# Side-chain swaps in a nanobody designed against a bacterial DUF6036 protein

The target was a bacterial DUF6036 domain-containing protein, possibly a single domain of it, and the binder was a 116-residue nanobody.

Target sequence: MAVPDEPDFAAILARVARALNGGQIPFMVIGGQAVLVHGEPRLTQDIDLTVGLSIDRLPDVLAACDQASLSSLPDDVERFVHETFVLPVADRATGTRVDLIFSETPYEAAAIQRADVIEVAGAAVPFATAEDLLLHKLFAGRPRDIEDAEGIVRRKGGDLDWSYVSTWAEAFSEVPGREEMPAQVARLRRR

Starting nanobody: QVQLVESGGGLVQPRGSLRLSCAASGFTLRLFDMSWYRQAPGKEREMVSTISGGDGRTNYSDSVKGRFTISRDNAKNTVYLHMNSLKPEDTAVYYCNAYIFNLSPWGQGTQVTVSS

Computed backbone of the complex, before any changes:
Amino acid sequence: MAVPDEPDFAAILARVARALNGGQIPFMVIGGQAVLVHGEPRLTQDIDLTVGLSIDRLPDVLAACDQASLSSLPDDVERFVHETFVLPVADRATGTRVDLIFSETPYEAAAIQRADVIEVAGAAVPFATAEDLLLHKLFAGRPRDIEDAEGIVRRKGGDLDWSYVSTWAEAFSEVPGREEMPAQVARLRRR
Amino acid sequence: QVQLVESGGGLVQPRGSLRLSCAASGFTLRLFDMSWYRQAPGKEREMVSTISGGDGRTNYSDSVKGRFTISRDNAKNTVYLHMNSLKPEDTAVYYCNAYIFNLSPWGQGTQVTVSS
Repeated sequence: MAVPDEPDFAAILARVARALNGGQIPFMVIGGQAVLVHGEPRLTQDIDLTVGLSIDRLPDVLAACDQASLSSLPDDVERFVHETFVLPVADRATGTRVDLIFSETPYEAAAIQRADVIEVAGAAVPFATAEDLLLHKLFAGRPRDIEDAEGIVRRKGGDLDWSYVSTWAEAFSEVPGREEMPAQVARLRRR
Repeated sequence: QVQLVESGGGLVQPRGSLRLSCAASGFTLRLFDMSWYRQAPGKEREMVSTISGGDGRTNYSDSVKGRFTISRDNAKNTVYLHMNSLKPEDTAVYYCNAYIFNLSPWGQGTQVTVSS
């Protein structure tokens, strides 16, 4: 049996982006791959996408994943996605995990529309903006996420649209457990 | 305390109607995608209906299309499920779910029983 190739994240991103774009599925790259674009580079082992569709569109997303040579991981994929809003798949060649997160919230719809389109291995790939990646990291709030948020500010803080970031942080302060986001933004801005 | 509270369940005759309510306390629903799910005894929980936080787009499972209507009233911080033409197969505990990013709070559920 041949040993799987080392992951080529650029090739995987290009395949999934071509398939999602071809299906006219709105999406953006988030998480560690977006940190490589906007923040301080670090090792990342997976790919995370936000998909701007309702979970009832899962069949369309599964068809795109199949075209991109990505296999779903759960035994009962429909139930898993309906309960978690996440479709976990893996690259058939390398086993690299790709998570597709379904969301039609007002914020995510706006963020996807604002995404930065970057050419990756010949494909147009939308990435969350630095501002939206910062908001994602502050919302997630784990220690690594806060480190990533600080790295984005160190790298791009002078160029960030802080009014946009502050406006959404205030909105998110209404979400349980996120009351501190405006204060976190204010602290980061003072750098 | 932060919670979702469903109400409006009860015992109803076939072809009857009920309106379920899901009220949020301790947070506002305006930023969330909202859904109704149900779980019948011995069965797995299934999606019934969704309403997006963005444009208010609604979706329904095939088993309830044309009979159920989801709506939201952000001023009252509440989501509704209007259930018409009820059938014994609709007997279940109905749960409200709110979703944003990686947060997915659930209500405790309200029992709907459709007797023959």

The site comprised target loops around S54–D56, F85, E104–T105 and V175–P176, together with helical residues including H82, H136, F139 and F172. Numbering runs sequentially along each chain rather than by an antibody scheme, and every swap refers to the nanobody. All structures and outcomes came from a predictive model, not from measurement, and real binding may differ.

## G53L

G53 in CDR2 grazed target E104 and P106. With leucine there, predicted affinity was far lower than for the starting design. No reliable pose emerged, suggesting that this spot lacked room for a bulky side chain.

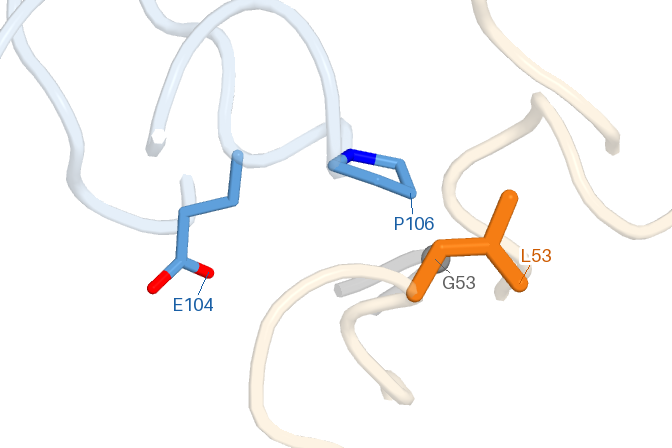
G53L beside target E104 and P106, with the old residue gray, the new one orange and the target blue. Each close-up shows one of several predicted models, with close polar atoms joined by dashes; some don't hold up in repeat predictions, and the text doesn't count them.

## N97S

N97 in CDR3 made only marginal contact with target F85. Serine left predicted affinity essentially unchanged and was not kept. It formed no lasting target contact, so the asparagine had probably contributed little.

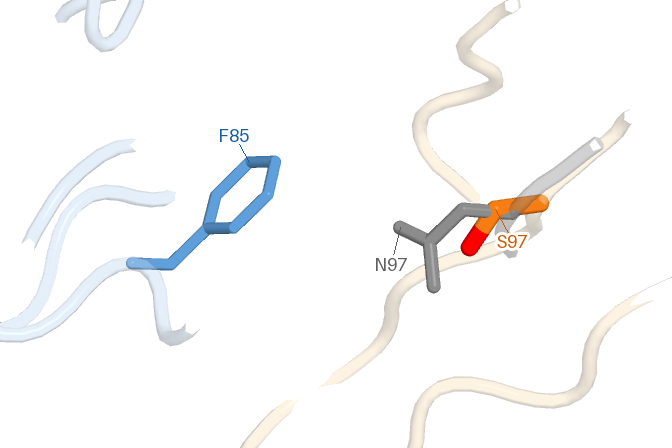
N97S near target F85.

## G54A/I100L/L103V

G54 in CDR2 formed a backbone hydrogen bond with target E104. In CDR3, I100 packed against target F139, F172 and V175, and L103 against F139. The modelled interaction got stronger, making this the best design so far.

A54 kept the backbone bond, V103 stayed on F139, and L100 traded V175 for target T105. Nanobody T28 now packed against target E174 instead of hydrogen bonding to it. The reshaped aliphatic side chains may have fitted the hydrophobic patch better, although no swap was tested alone.

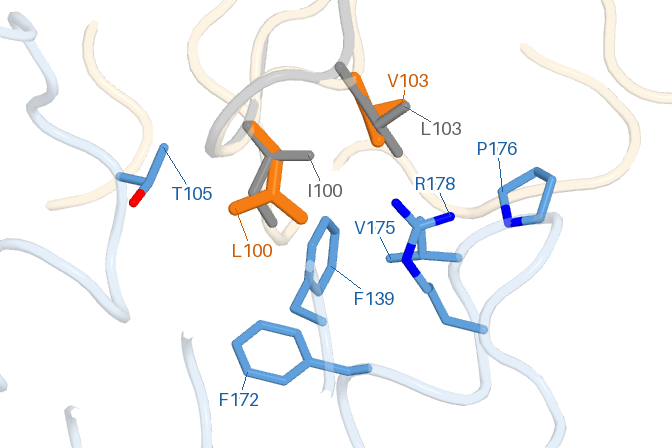
I100L and L103V with target T105, F139, F172 and V175.

## S52G/G53E/N59T

In CDR2, S52 packed against target E104 and hydrogen bonded to its backbone, while G53 lay at the edge of contact. N59 hydrogen bonded to target S54 and D56. The result was a large predicted loss, with no dependable pose. Placing glutamate near E104 while removing the serine hydroxyl may have disrupted the loop's fit.

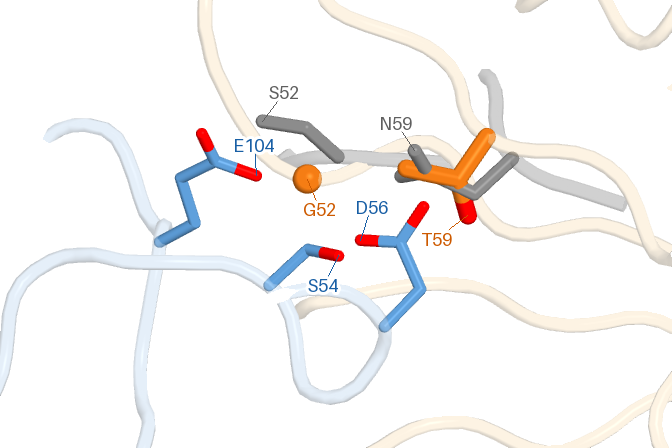
N59T and S52G with target S54, D56 and E104.

## F27R/T50D/A54S

F27 in CDR1 rested on target P176. In CDR2, T50 touched target I55 and A54 bonded to the target E104 backbone. This variant was predicted to bind worse.

Nanobody D50 gained a hydrogen bond to target S54, and the new serine added one to E104. However, R27 only brushed target E174, and framework R45 lost its salt bridge to target E83. Those bonds apparently did not compensate for the lost packing and charge pairing.

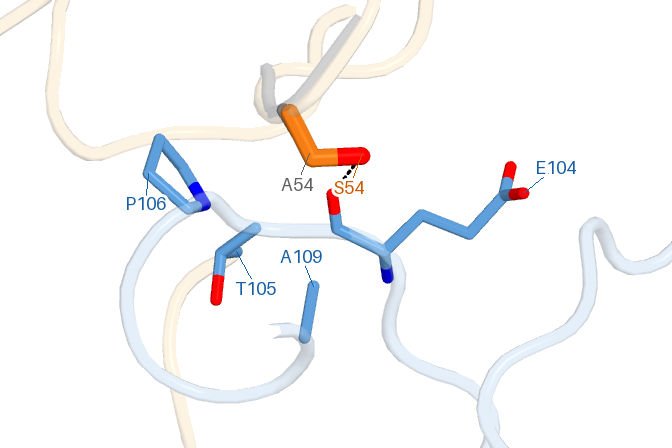
A54S beside target E104, T105 and P106.

## N97I/V103M

In CDR3, N97 lay at the fringe of target F85, and V103 packed on target F139. Predicted affinity was lower for the pair. I97 found no stable partner, while M103 reached both F139 and target V175. Nanobody F32 lost V175 and framework M47 lost target H82, so the longer methionine may have displaced existing packing.

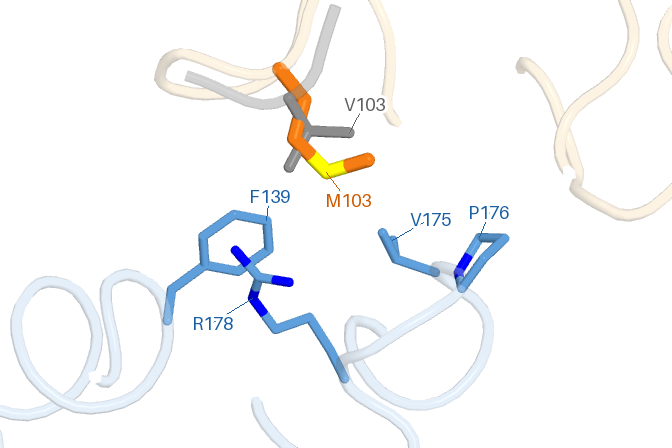
V103M with target F139, V175 and P176.

## L31R/S52A

L31 in CDR1 lay against target A171 and F172, and S52 in CDR2 hydrogen bonded to the target E104 backbone. The modelled interaction got much weaker, and the binder could not be placed confidently. A charge on a hydrophobic patch and a missing hydroxyl were both plausible causes.

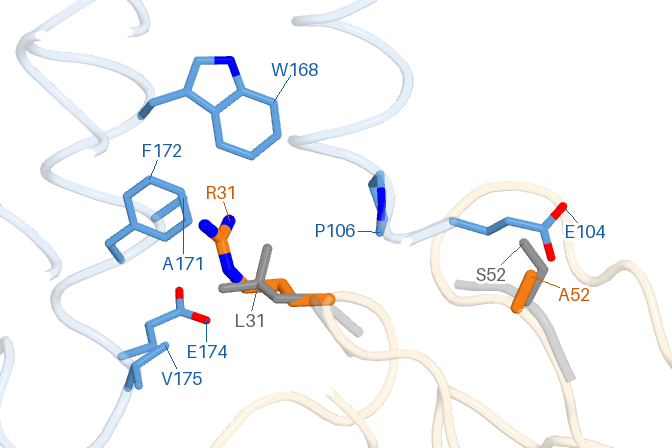
L31R and S52A, laid onto the earlier design's pose, with target E104, A171 and F172.

## T50R

T50 in CDR2 packed against target I55. Arginine produced a predicted loss. It lay on target F85 instead, and the salt bridge from nanobody R45 to target E83 disappeared. The long, charged side chain may have shifted the neighbouring framework.

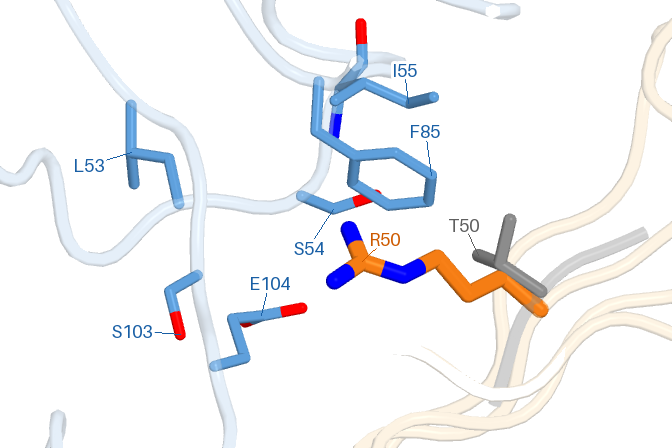
T50R among target I55, F85 and E104.

## R57K

R57 in CDR2 formed a salt bridge with target E104. The lysine variant was predicted to bind about as well and was not adopted. K57 lost the bridge and sat near the target's own, like-charged R57. The contacts did not explain why this cost so little.

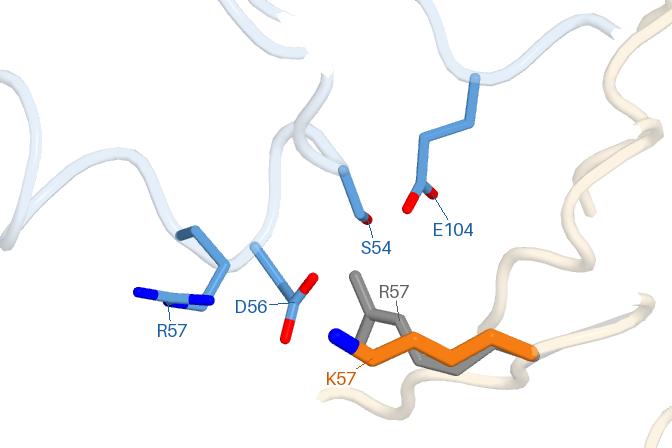
R57K near target D56, R57 and E104.

## L100W/F101R

In CDR3, L100 packed on target T105, F139 and F172, and F101 on target Y107, E108, H136, F139 and F172. Predicted affinity fell sharply. No credible pose remained, perhaps because tryptophan was too large and arginine too polar for this largely hydrophobic surface.

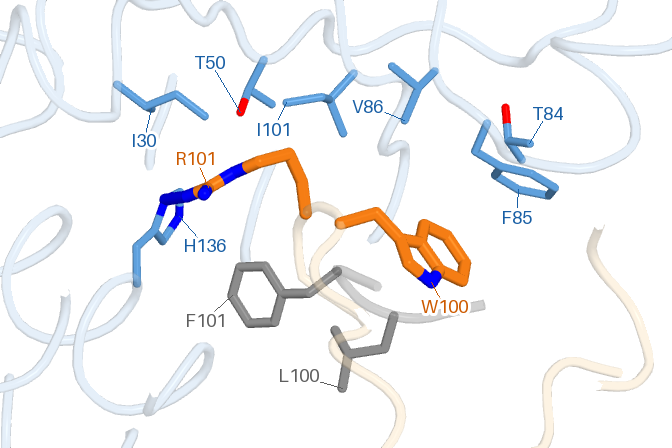
F101R and L100W with target F85, I101 and H136.

## Y99R

Y99 in CDR3 packed against target F85. Arginine gave a predicted gain, and this variant became the best design so far.

R99 still lay on F85, where it might form a cation–π interaction. Nanobody M47 gained contact with target I55, while nanobody S52 lost its hydrogen bond to target E104. That bond thus appeared dispensable here, though the contacts did not clearly explain the gain.

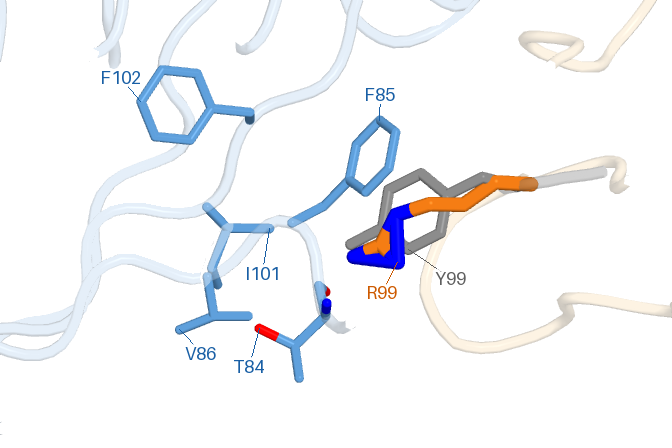
Y99R beside target T84, F85 and V86.

## F27Y/F32L/L100T

In CDR1, F27 covered target P176 and F32 touched target V175. L100 in CDR3 contacted target T105, F139 and F172. The variant was predicted to bind far worse and had no trustworthy pose. Each swap made a hydrophobic contact residue smaller or more polar, which together may have undermined the packing.

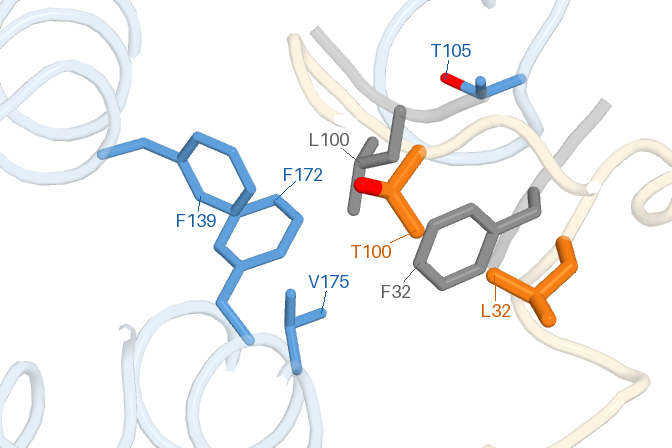
L100T and F32L with target T105, F139, F172 and V175.

## L31F/R99N/L100A

L31 in CDR1 touched target A171. In CDR3, R99 lay on target F85 and L100 on target T105, F139 and F172. A large predicted loss followed, and the pose became uncertain. Shortening both CDR3 side chains probably removed packing, and phenylalanine may have crowded A171.

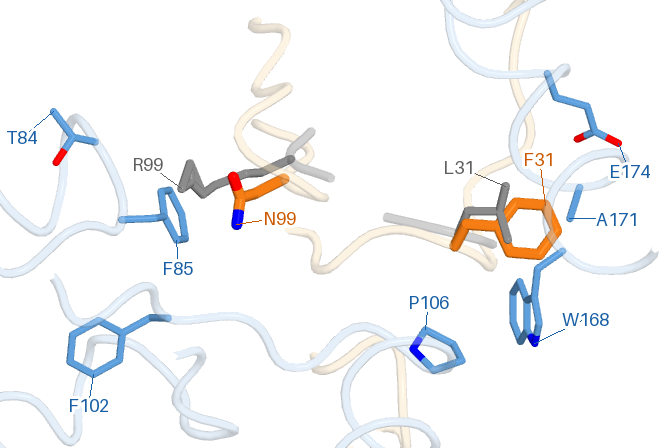
L31F and R99N with target F85, W168 and A171.

## D33T/G53D

D33 in CDR1 packed against target E104 and T105 and hydrogen bonded to their backbone. G53 in CDR2 by now also bonded to the E104 backbone. Predicted affinity was much lower.

T33 kept only the T105 bond, and D53 merely skimmed target P106. Nanobody A54, R45 and M47 lost their contacts with target E104, E83 and I55, respectively. Every variant replacing G53 had fared poorly, consistent with a need for glycine's small size or flexibility.

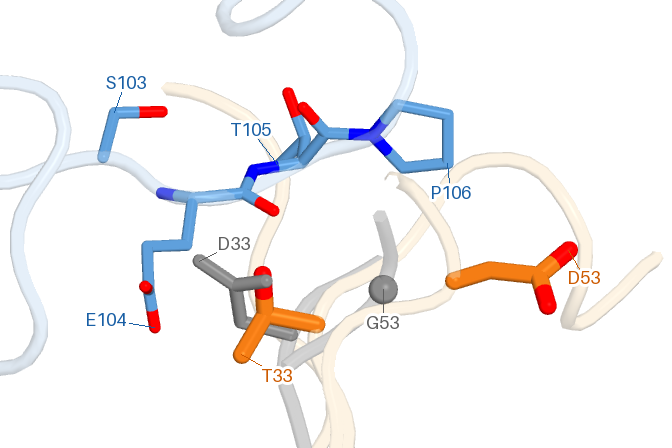
D33T and G53D along target S103–P106.

## N59V/F101L

N59 in CDR2 hydrogen bonded to target S54 and packed on target D56. F101 in CDR3 contacted target Y107, E108, H136, F139 and F172. The pair was predicted to bind better and was carried forward as the best design so far.

V59 retained the D56 packing without the hydrogen bond, and L101 kept all of phenylalanine's partners except F172. Leucine may have fitted more comfortably, but the gain could not be assigned to either swap.

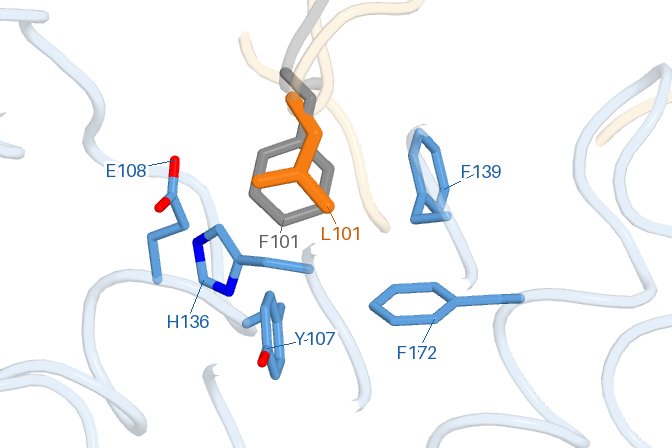
F101L with target Y107, E108, H136, F139 and F172.

## R30L/D33Y/L101Y

In CDR1, R30 formed a salt bridge with target E174, and D33 bonded to the backbone of target E104 and T105. L101 in CDR3 packed among target Y107, E108, H136 and F139. The modelled interaction weakened greatly.

Y101 gained hydrogen bonds to E108 and H136, and nanobody R99 to the target E83 backbone. However, L30 lost the salt bridge, Y33 moved to target S54 and F85, and framework contacts with target H82 and E83 vanished. Losing the CDR1 polar anchors probably outweighed the new bonds.

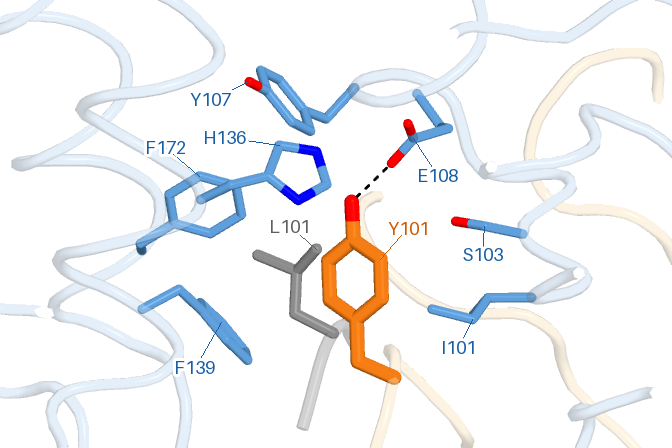
L101Y with target E108, H136 and F139.

## T50V

T50 in CDR2 now rested against target F85. Valine brought no appreciable predicted change and was not retained. The similarly shaped V50 kept that contact, suggesting that the hydroxyl mattered little.

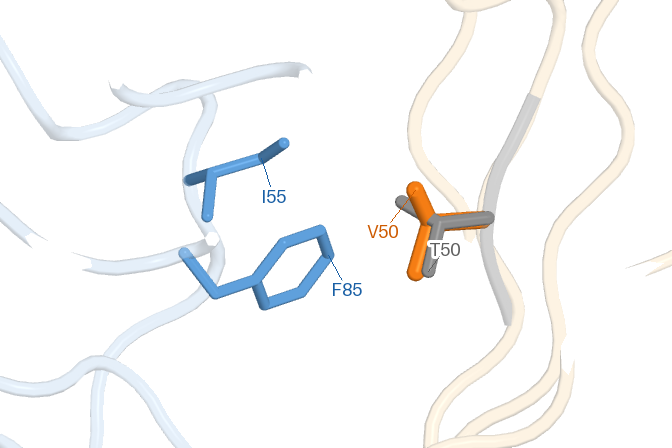
T50V with target I55 and F85.

## The final design and the target's preferences

The best design overall carried G54A/N59V/Y99R/I100L/F101L/L103V. Its interface was modelled with confidence, and its predicted affinity was far higher than that of the starting nanobody.

Final sequence: QVQLVESGGGLVQPRGSLRLSCAASGFTLRLFDMSWYRQAPGKEREMVSTISGADGRTVYSDSVKGRFTISRDNAKNTVYLHMNSLKPEDTAVYYCNARLLNVSPWGQGTQVTVSS

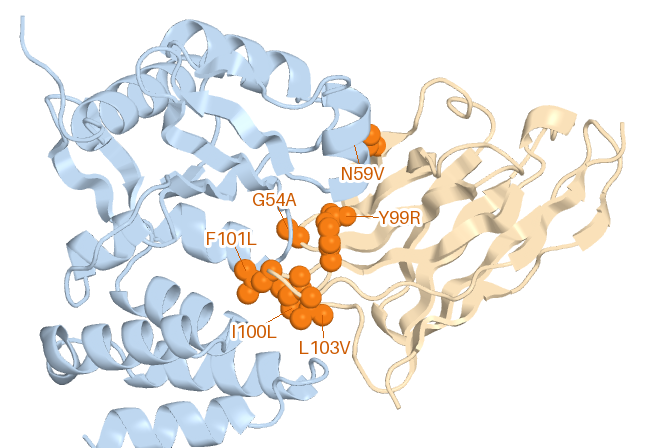
The final complex, with the target pale blue, the binder pale orange and the changed side chains as orange spheres.

The predictions favored medium-sized aliphatic side chains at nanobody positions 100, 101 and 103, around target F139, and arginine at 99 against target F85. They also favored retaining hydrophobic F27, L31 and F32 along target A171–P176. At the target E104–T105 loop, the preferred arrangement was D33 bonding to the backbone, glycine at 53 and small residues at 52 and 54. The final design also kept salt bridges from R30 to target E174 and from R45 to target E83. Positions 50, 57 and 97 tolerated conservative swaps, and valine was accepted at 59.

The predictions argued against replacing G53, placing charge at 50 or in the hydrophobic contacts, and making position 100 much larger, smaller or more polar. Extra hydrogen bonds did not rescue variants that lost established contacts. Because most swaps were made in groups, these preferences were clearest for G53L, T50R and Y99R, which were each tested alone.